The target was a Sel1 repeat family protein from Pedobacter: MKTNVSLLICLVSMLLLSCKNEKKEQFIAEIPHHTKLISNKEETLKLWKKAIHEGDFKAYGEISNAYLLHSQMYELYYYALIMANKYKCPQAYYHLFMIMNDQVTIDGLSLYSNDEATKNMALYYLLKSKELGYTQAQFEIDEVFGKNKPIPASSYYLKEVPK

The starting design was an 81-residue minibinder: MSRYELEEAIKKLDKIISVKAEEILKAKKEFTKEEKEKIVEIAEELIEFAQDFAEKNGFQDNRYVIRILFPLQLLKLVFSQ

Computed backbone of the complex, before any changes:
């Protein structure tokens, strides 16, 4: 197990170092679509700058909702991760739940692992969003755990599951 | 590195190592507290580096960025507990 984790860190590091030397790549013909469905790129960039550089939750809410309405949920991951990690944005935690709760295979590639621990990570994000004050998460919490049922702390879903 | 080469490297990572969340979670008990703290520190540094690299090169909207960021975030969250 330590070997697999150490190898993962090394491989990710080597991939990132290789990307440092990358010239601009335009070989995307066989790659699925980017966020070209969202109009007004300049306005989009302004809202993202307010969100990820200033921690503006209202700006995040506006632009992230546009991504969701244009079927660009997986493109949201980059921004949601910054907003959650840097600013503890409750809505961003909920978006991370949505992304991790729905397995996608694109051109034979999985975007992330589809296993029980990934499902637990999604539940961590769902509960964390509520703990941070995202009250709209309660609807989905009720669907998963049952209405009026006790729910665990979000950290429960990050702990090792016995085999 | 070309986008094609990056995708091929990610395929090999996914196929050979199989970055599974349950494998990372199981590996957690093999590490001391100090080792876990170091892994979290490295994961946080790599997340910040990858995010900065993506912003500078216009890859923020590329959904395949998730394949790099997801395993790093998983290491951070799991090993912080």
């Amino acid at each position: 197990m330590k070997t697999n984790v150490s190898l993962l860190i090394c491989l990710v590091s080597m991939l990132l170092l290789s990307c440092k030397n990358e010239k601009k790549e335009q070989f995307i013909a066989e790659i699925p679509h980017h966020t070209k469905l969202i109009s007004n790129k300049e306005e989009t960039l302004k809202l993202w700058k307010k969100a990820i550089h200033e921690g503006d939750f209202k700006a995040y809410g506006e632009i992230s909702n546009a991504y969701l309405l244009h079927s660009q949920m997986y493109e949201l991951y980059y921004y949601a991760l910054i907003m959650a990690n840097k600013y503890k944005c409750p809505q961003a935690y909920y978006h991370l739940f949505m992304i991790m709760n729905d397995q996608v295979t694109i051109d034979g590639l999985s975007l992330y692992s589809n296993d029980e621990a990934t499902k637990n990570m999604a539940l961590y994000y769902l509960l964390k969003s509520k703990e941070l004050g995202y009250t709209q998460a309660q609807f989905e919490i009720d669907e998963v755990f049952g209405k009026n049922k006790p729910i665990p702390a979000s950290s429960y879903y990050l702990k090792e599951v016995p085999k | 590195m070309s986008r094609y080469e990056l995708e091929e490297a990610i395929k090999k990572l996914d196929k050979i190592i199989s970055v599974k969340a349950e494998e990372i979670l199981k590996a957690k008990k093999e590490f001391t507290k100090e080792e876990k703290e170091k892994i979290v520190e490295i994961a946080e540094e790599l997340i910040e580096f990858a995010q900065d690299f993506a912003e500078k090169n216009g890859f923020q909207d590329n959904r395949y960025v998730i394949r790099i960021l997801f395993p790093l975030q998983l290491l951070k969250l799991v090993f912080s507990q």

Every structure and binding effect described here was predicted by computation, and none was measured.

The first step, A50L/F70G, was predicted to impair binding. Binder position 50 still touched target Leu16. Binder Phe70, in helix 3, had nestled among target Met100, Tyr112, Thr118 and Met121, whereas glycine hardly reached the surface. Glycine may have loosened the helix, although neither replacement was tested alone.

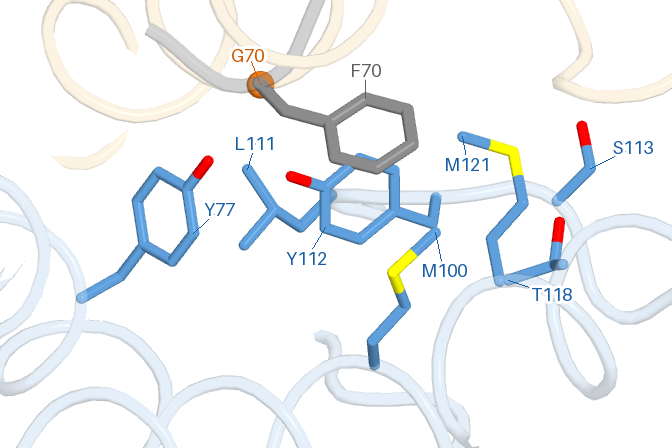
F70G near target Met100, Tyr112, Thr118 and Met121, with the old side chain gray, the new one orange and target residues blue. The close-ups each come from a single predicted structure, whose polar contacts are dashed; the text counts only contacts that most of the models share.

With R3K/I39L, predicted binding was unchanged, and the starting design remained the current lead. Binder position 3, in helix 1, made no lasting contact with either side chain. In helix 2, Ile39 had rested on target Ile9, while leucine only grazed target Val5 and Ile9.

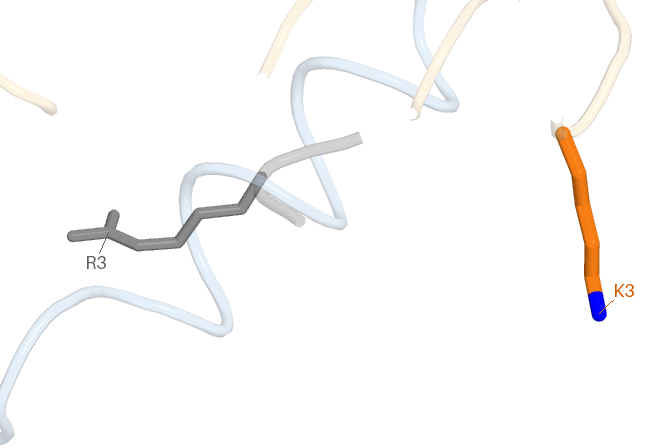
R3K, with the old binder laid onto the new pose and no target residue close enough to draw.

Next came L6K/Q51L, which was predicted to improve binding and became the current lead. Binder position 6 stayed off the interface. Leu51, in helix 2, kept glutamine's backbone hydrogen bond to target Tyr78 and its contacts with target Tyr78 and Ile82. Leucine plausibly suited that nonpolar patch better, but the binder also took a different pose, so the credit belonged to the pair.

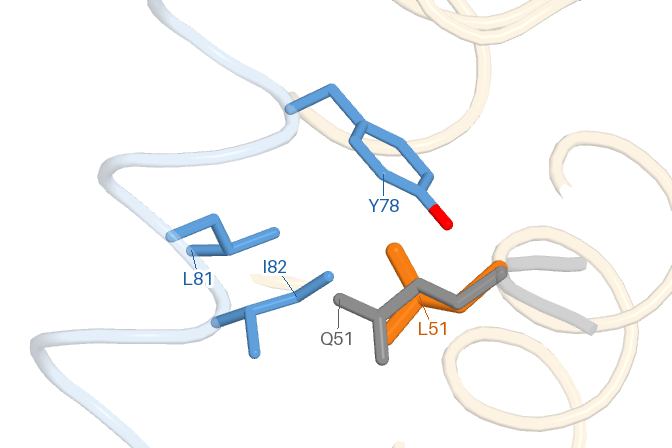
Q51L beside target Tyr78, Leu81 and Ile82.

E30T/L51Y reduced predicted binding. Binder loop position 30 lost a faint contact with target Lys163. Binder Tyr51 retained leucine's partners and added a hydrogen bond to target Asn85, so the contacts did not explain the decline. Perhaps the larger ring fitted less comfortably.

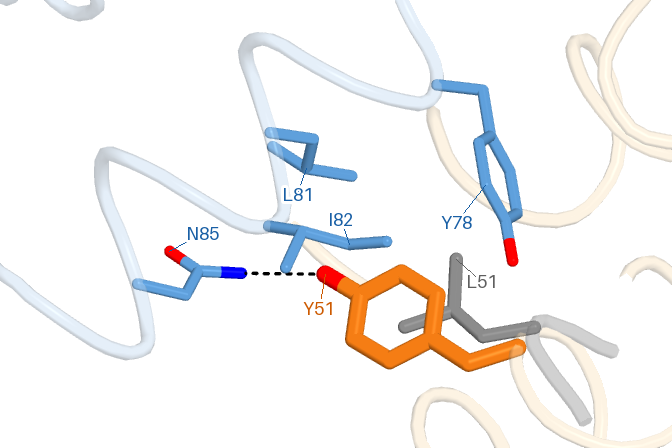
L51Y with target Tyr78, Leu81, Ile82 and Asn85.

E30Y/Q73N was predicted to be very harmful. Binder Tyr30 found no stable partner. In helix 3, Gln73 had hydrogen-bonded to target Asn85 and Tyr125, but asparagine, one carbon shorter, bonded only to Tyr125. Glutamine's reach may have been needed to bridge the two, though neighboring contacts also rearranged.

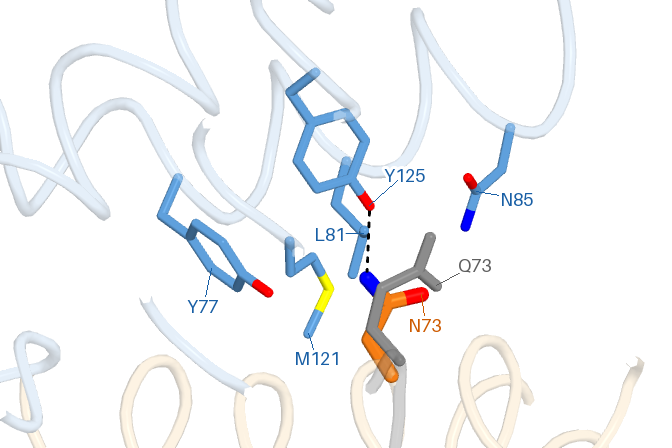
Q73N among target Leu81, Asn85 and Tyr125.

The step R63K/I66V, both in helix 3, was predicted to be harmless, and was not kept. Binder Lys63 lacked arginine's salt bridge to target Asp107 but still met target Ile106. Binder Val66 stayed against target Tyr74 and Tyr77, trading Tyr112 for Leu111. The salt bridge therefore appeared dispensable.

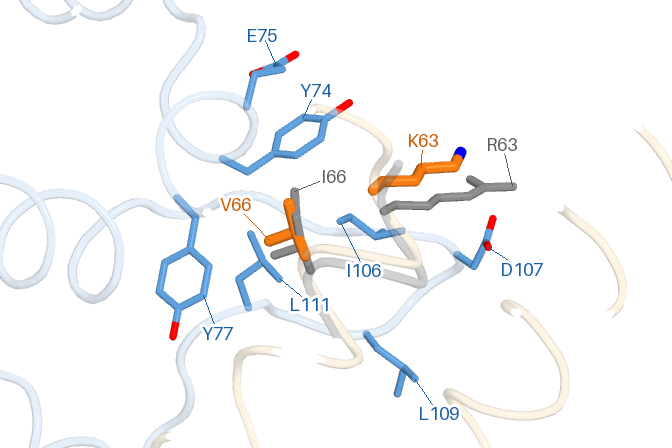
R63K/I66V near target Tyr74, Tyr77, Ile106, Asp107 and Leu111.

By the model, L51N/I66V made the design less likely to bind. Binder Asn51 kept leucine's contacts, Val66 lay against target Tyr77, Leu111 and Tyr112, and the pose moved. Since Val66 had just been tolerated in another pairing, the likelier cause was a short polar side chain against target Tyr78 and Ile82.

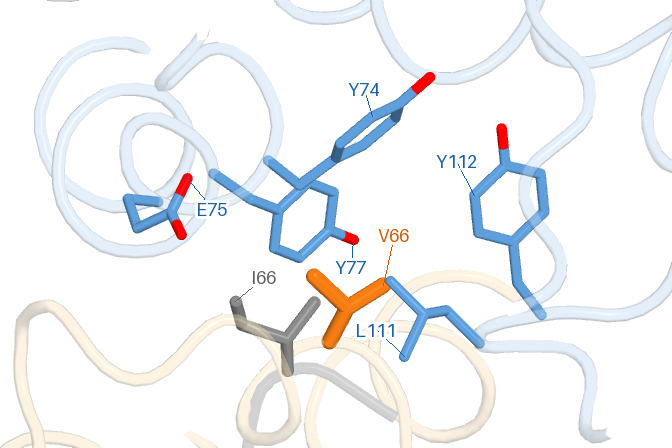
I66V beside target Tyr74, Tyr77, Leu111 and Tyr112.

L25Q/F70Y left predicted binding about where it was, so the current lead stood. Binder position 25, in helix 1, only brushed the target before and after. Binder Tyr70 preserved phenylalanine's contacts and added hydrogen bonds to target Ser113 and Thr118 in a shifted pose. Those bonds may only have repaid the cost of taking a hydroxyl out of water.

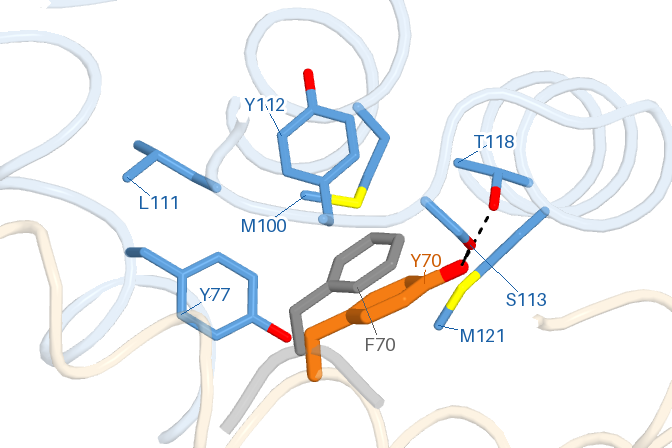
F70Y among target Met100, Tyr112, Ser113, Thr118 and Met121.

For E55K/Q60L, predicted binding was sharply reduced. Binder Glu55, in helix 2, had hydrogen-bonded to target His53, whereas lysine turned to target Tyr78 and Tyr79. Binder loop residue Gln60 had lain against both tyrosines, but leucine met target Glu75 and Tyr78. The binder shifted and its Leu51 lost the backbone hydrogen bond, suggesting that one or both original residues helped seat helix 2.

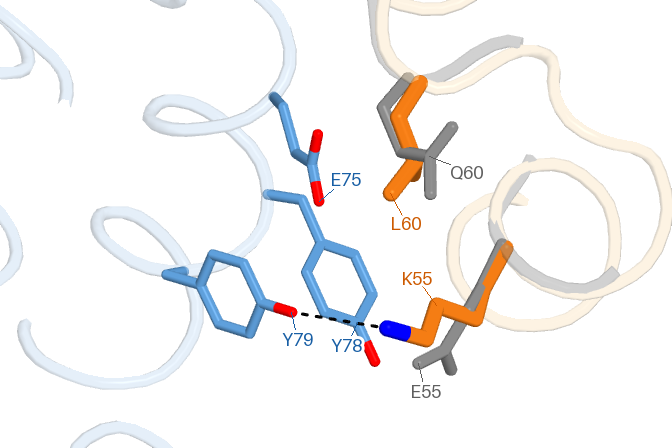
E55K/Q60L near target Glu75, Tyr78 and Tyr79, with the old binder laid onto the new pose.

L25N/L77Q was predicted to impair binding. As the pose moved, binder Asn25 reached target Ala117. In helix 3, Leu77 had sat among target Met121, Tyr124, Tyr125 and Leu158, and glutamine lost both tyrosines. A polar amide was probably a poor match for this largely hydrophobic site.

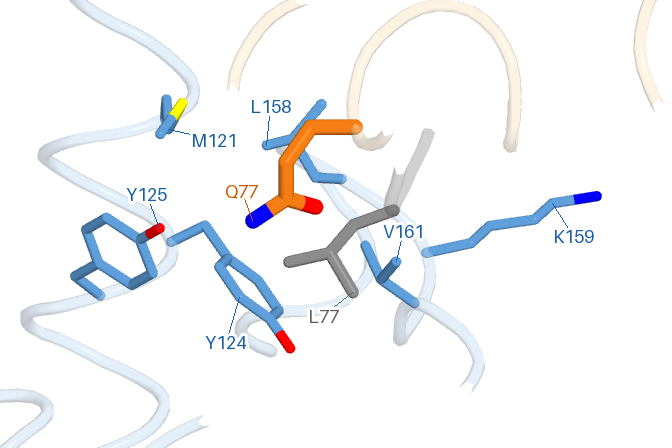
L77Q near target Met121, Tyr124, Tyr125 and Leu158, with the old binder laid onto the new pose.

With E55F/L77I, the design was much less likely to bind, by the model. Binder Phe55 leaned on target Lys49, Ile52 and His53 but gave up the hydrogen bond. Binder Ile77 lost target Tyr125 and Leu158, and the pose shifted. Shape may have mattered at 77 as well as hydrophobicity, although the lost bond at 55 could equally have been responsible.

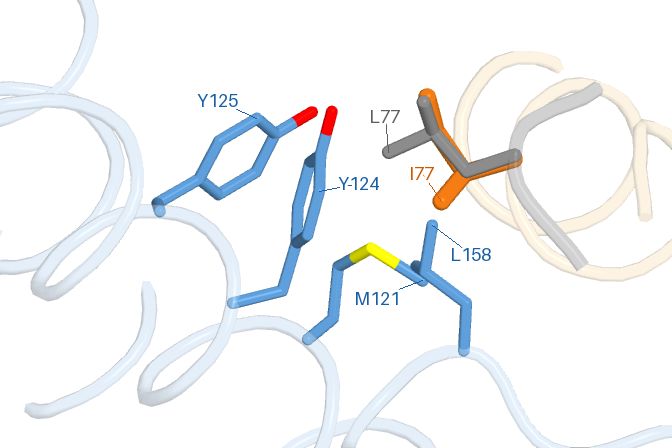
L77I with target Met121, Tyr124, Tyr125 and Leu158.

L51M/D61A was predicted to be strongly harmful. Binder Met51 kept leucine's contacts and added target Leu81, while binder loop position 61 still touched target Glu75. The contacts offered no explanation. Methionine's flexibility, or a role for aspartate in shaping the loop, might have contributed.

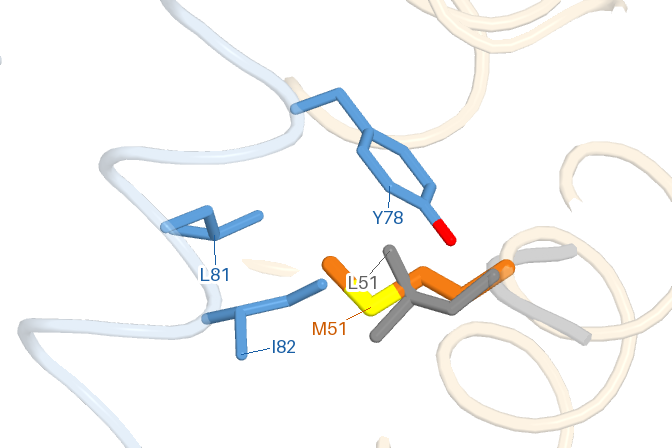
L51M beside target Tyr78, Leu81 and Ile82.

The replacements L51F/Q81W greatly reduced predicted binding. Binder Phe51 added target Leu81 to its partners, and Trp81, at the binder's end, touched target Lys159 as well as Leu158. However, the pose moved, and binder Arg67 lost its hydrogen bond to the backbone of target Ser110. Extra bulk at either position may have displaced the binder.

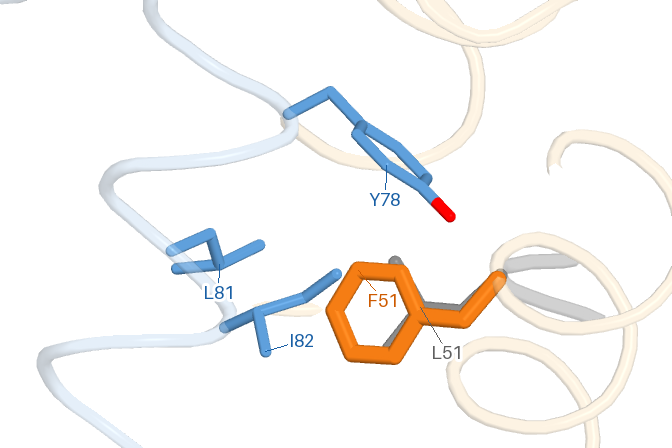
L51F beside target Tyr78, Leu81 and Ile82.

I10L/R63P was predicted to be helpful, and this design became the current lead. Binder position 10, in helix 1, had no persistent target contact either way. Binder Pro63 stayed on target Ile106 while giving up target Leu109 and the salt bridge to Asp107, so contacts did not account for the gain. Proline may have stiffened the start of helix 3, or Leu10 may have favored the binder's fold.

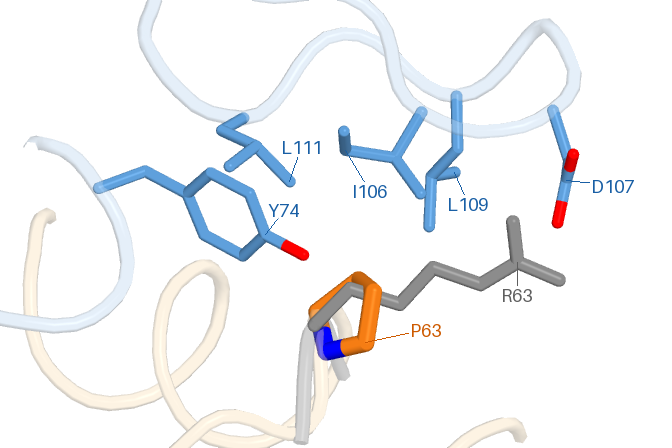
R63P near target Ile106, Asp107 and Leu109.

After F70S/L74T, predicted binding was essentially unchanged, and neither replacement was carried forward. Binder Ser70 lost the ring's contacts but made a backbone hydrogen bond to target Tyr77, and Thr74 touched target Met121 as leucine had. The ring thus seemed nonessential in this design, consistent with the earlier A50L/F70G penalty arising from glycine itself or from Leu50.

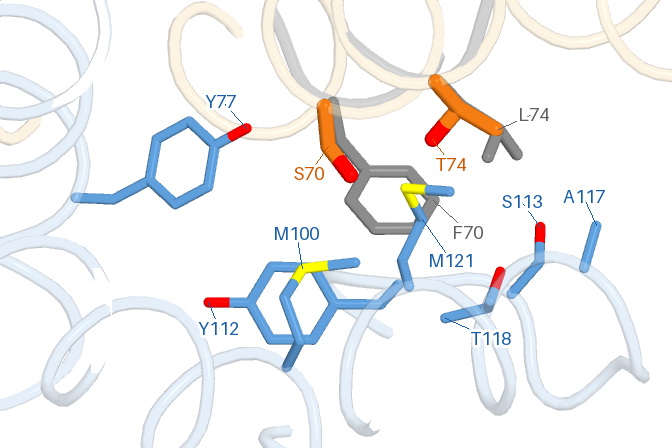
F70S/L74T with target Tyr77, Met100, Tyr112 and Met121.

Q60E/L74I was predicted to be harmless, leaving the current lead in place. Binder Glu60 kept glutamine's contacts with target Tyr78 and Tyr79. Binder Ile74 still met target Met121, although binder Phe70 no longer did. Similar side-chain sizes probably made both replacements easy to accommodate.

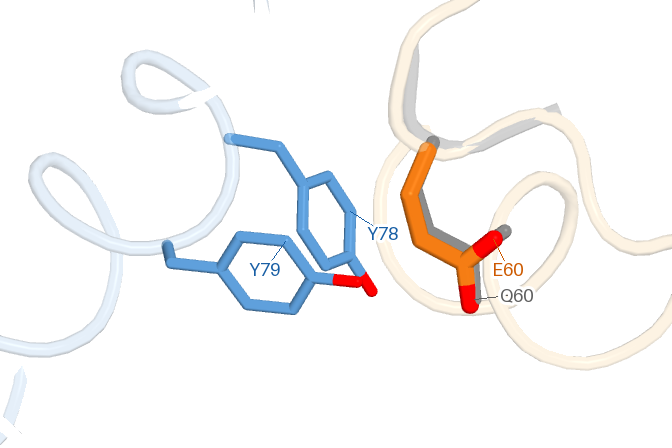
Q60E beside target Tyr78 and Tyr79.

The best design overall carried L6K/I10L/Q51L/R63P. Its predicted binding was greatly improved over the start, and its interface was modelled with confidence.

Its sequence was: MSRYEKEEALKKLDKIISVKAEEILKAKKEFTKEEKEKIVEIAEELIEFALDFAEKNGFQDNPYVIRILFPLQLLKLVFSQ

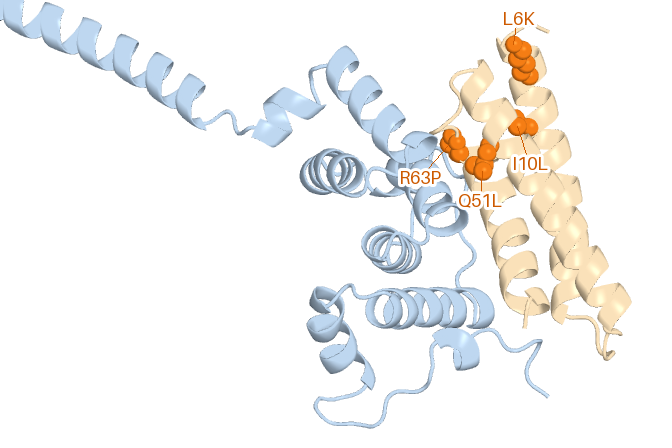
The whole final complex, with the target pale blue, the binder pale orange and the side chains that differ from the start as orange spheres.

For this target, the predictions favored an interface built from the end of the binder's helix 2, the following loop and helix 3. Because replacements always came in pairs, each preference was an inference. Leucine was favored at binder position 51, against target Tyr78 and Ile82, and at 77, against target Met121, Tyr124, Tyr125 and Leu158. So were glutamine at 73, long enough to reach target Asn85 and Tyr125, and glutamate at 55, near target His53. The binder's loop did well with glutamine or glutamate at 60 and aspartate at 61, and proline suited 63, where no salt bridge was needed.

Binder positions 66, 70 and 74 were more forgiving: 66 accepted isoleucine or valine, 70 accepted phenylalanine, tyrosine or serine, and 74 accepted leucine, isoleucine or threonine. The predictions disfavored designs with aromatic, polar or methionine side chains at 51, lysine or phenylalanine at 55, glycine at 70, a shorter amide at 73, or glutamine or isoleucine at 77. Overall, they appeared to favor side chains of matching size and shape over those that simply added contacts.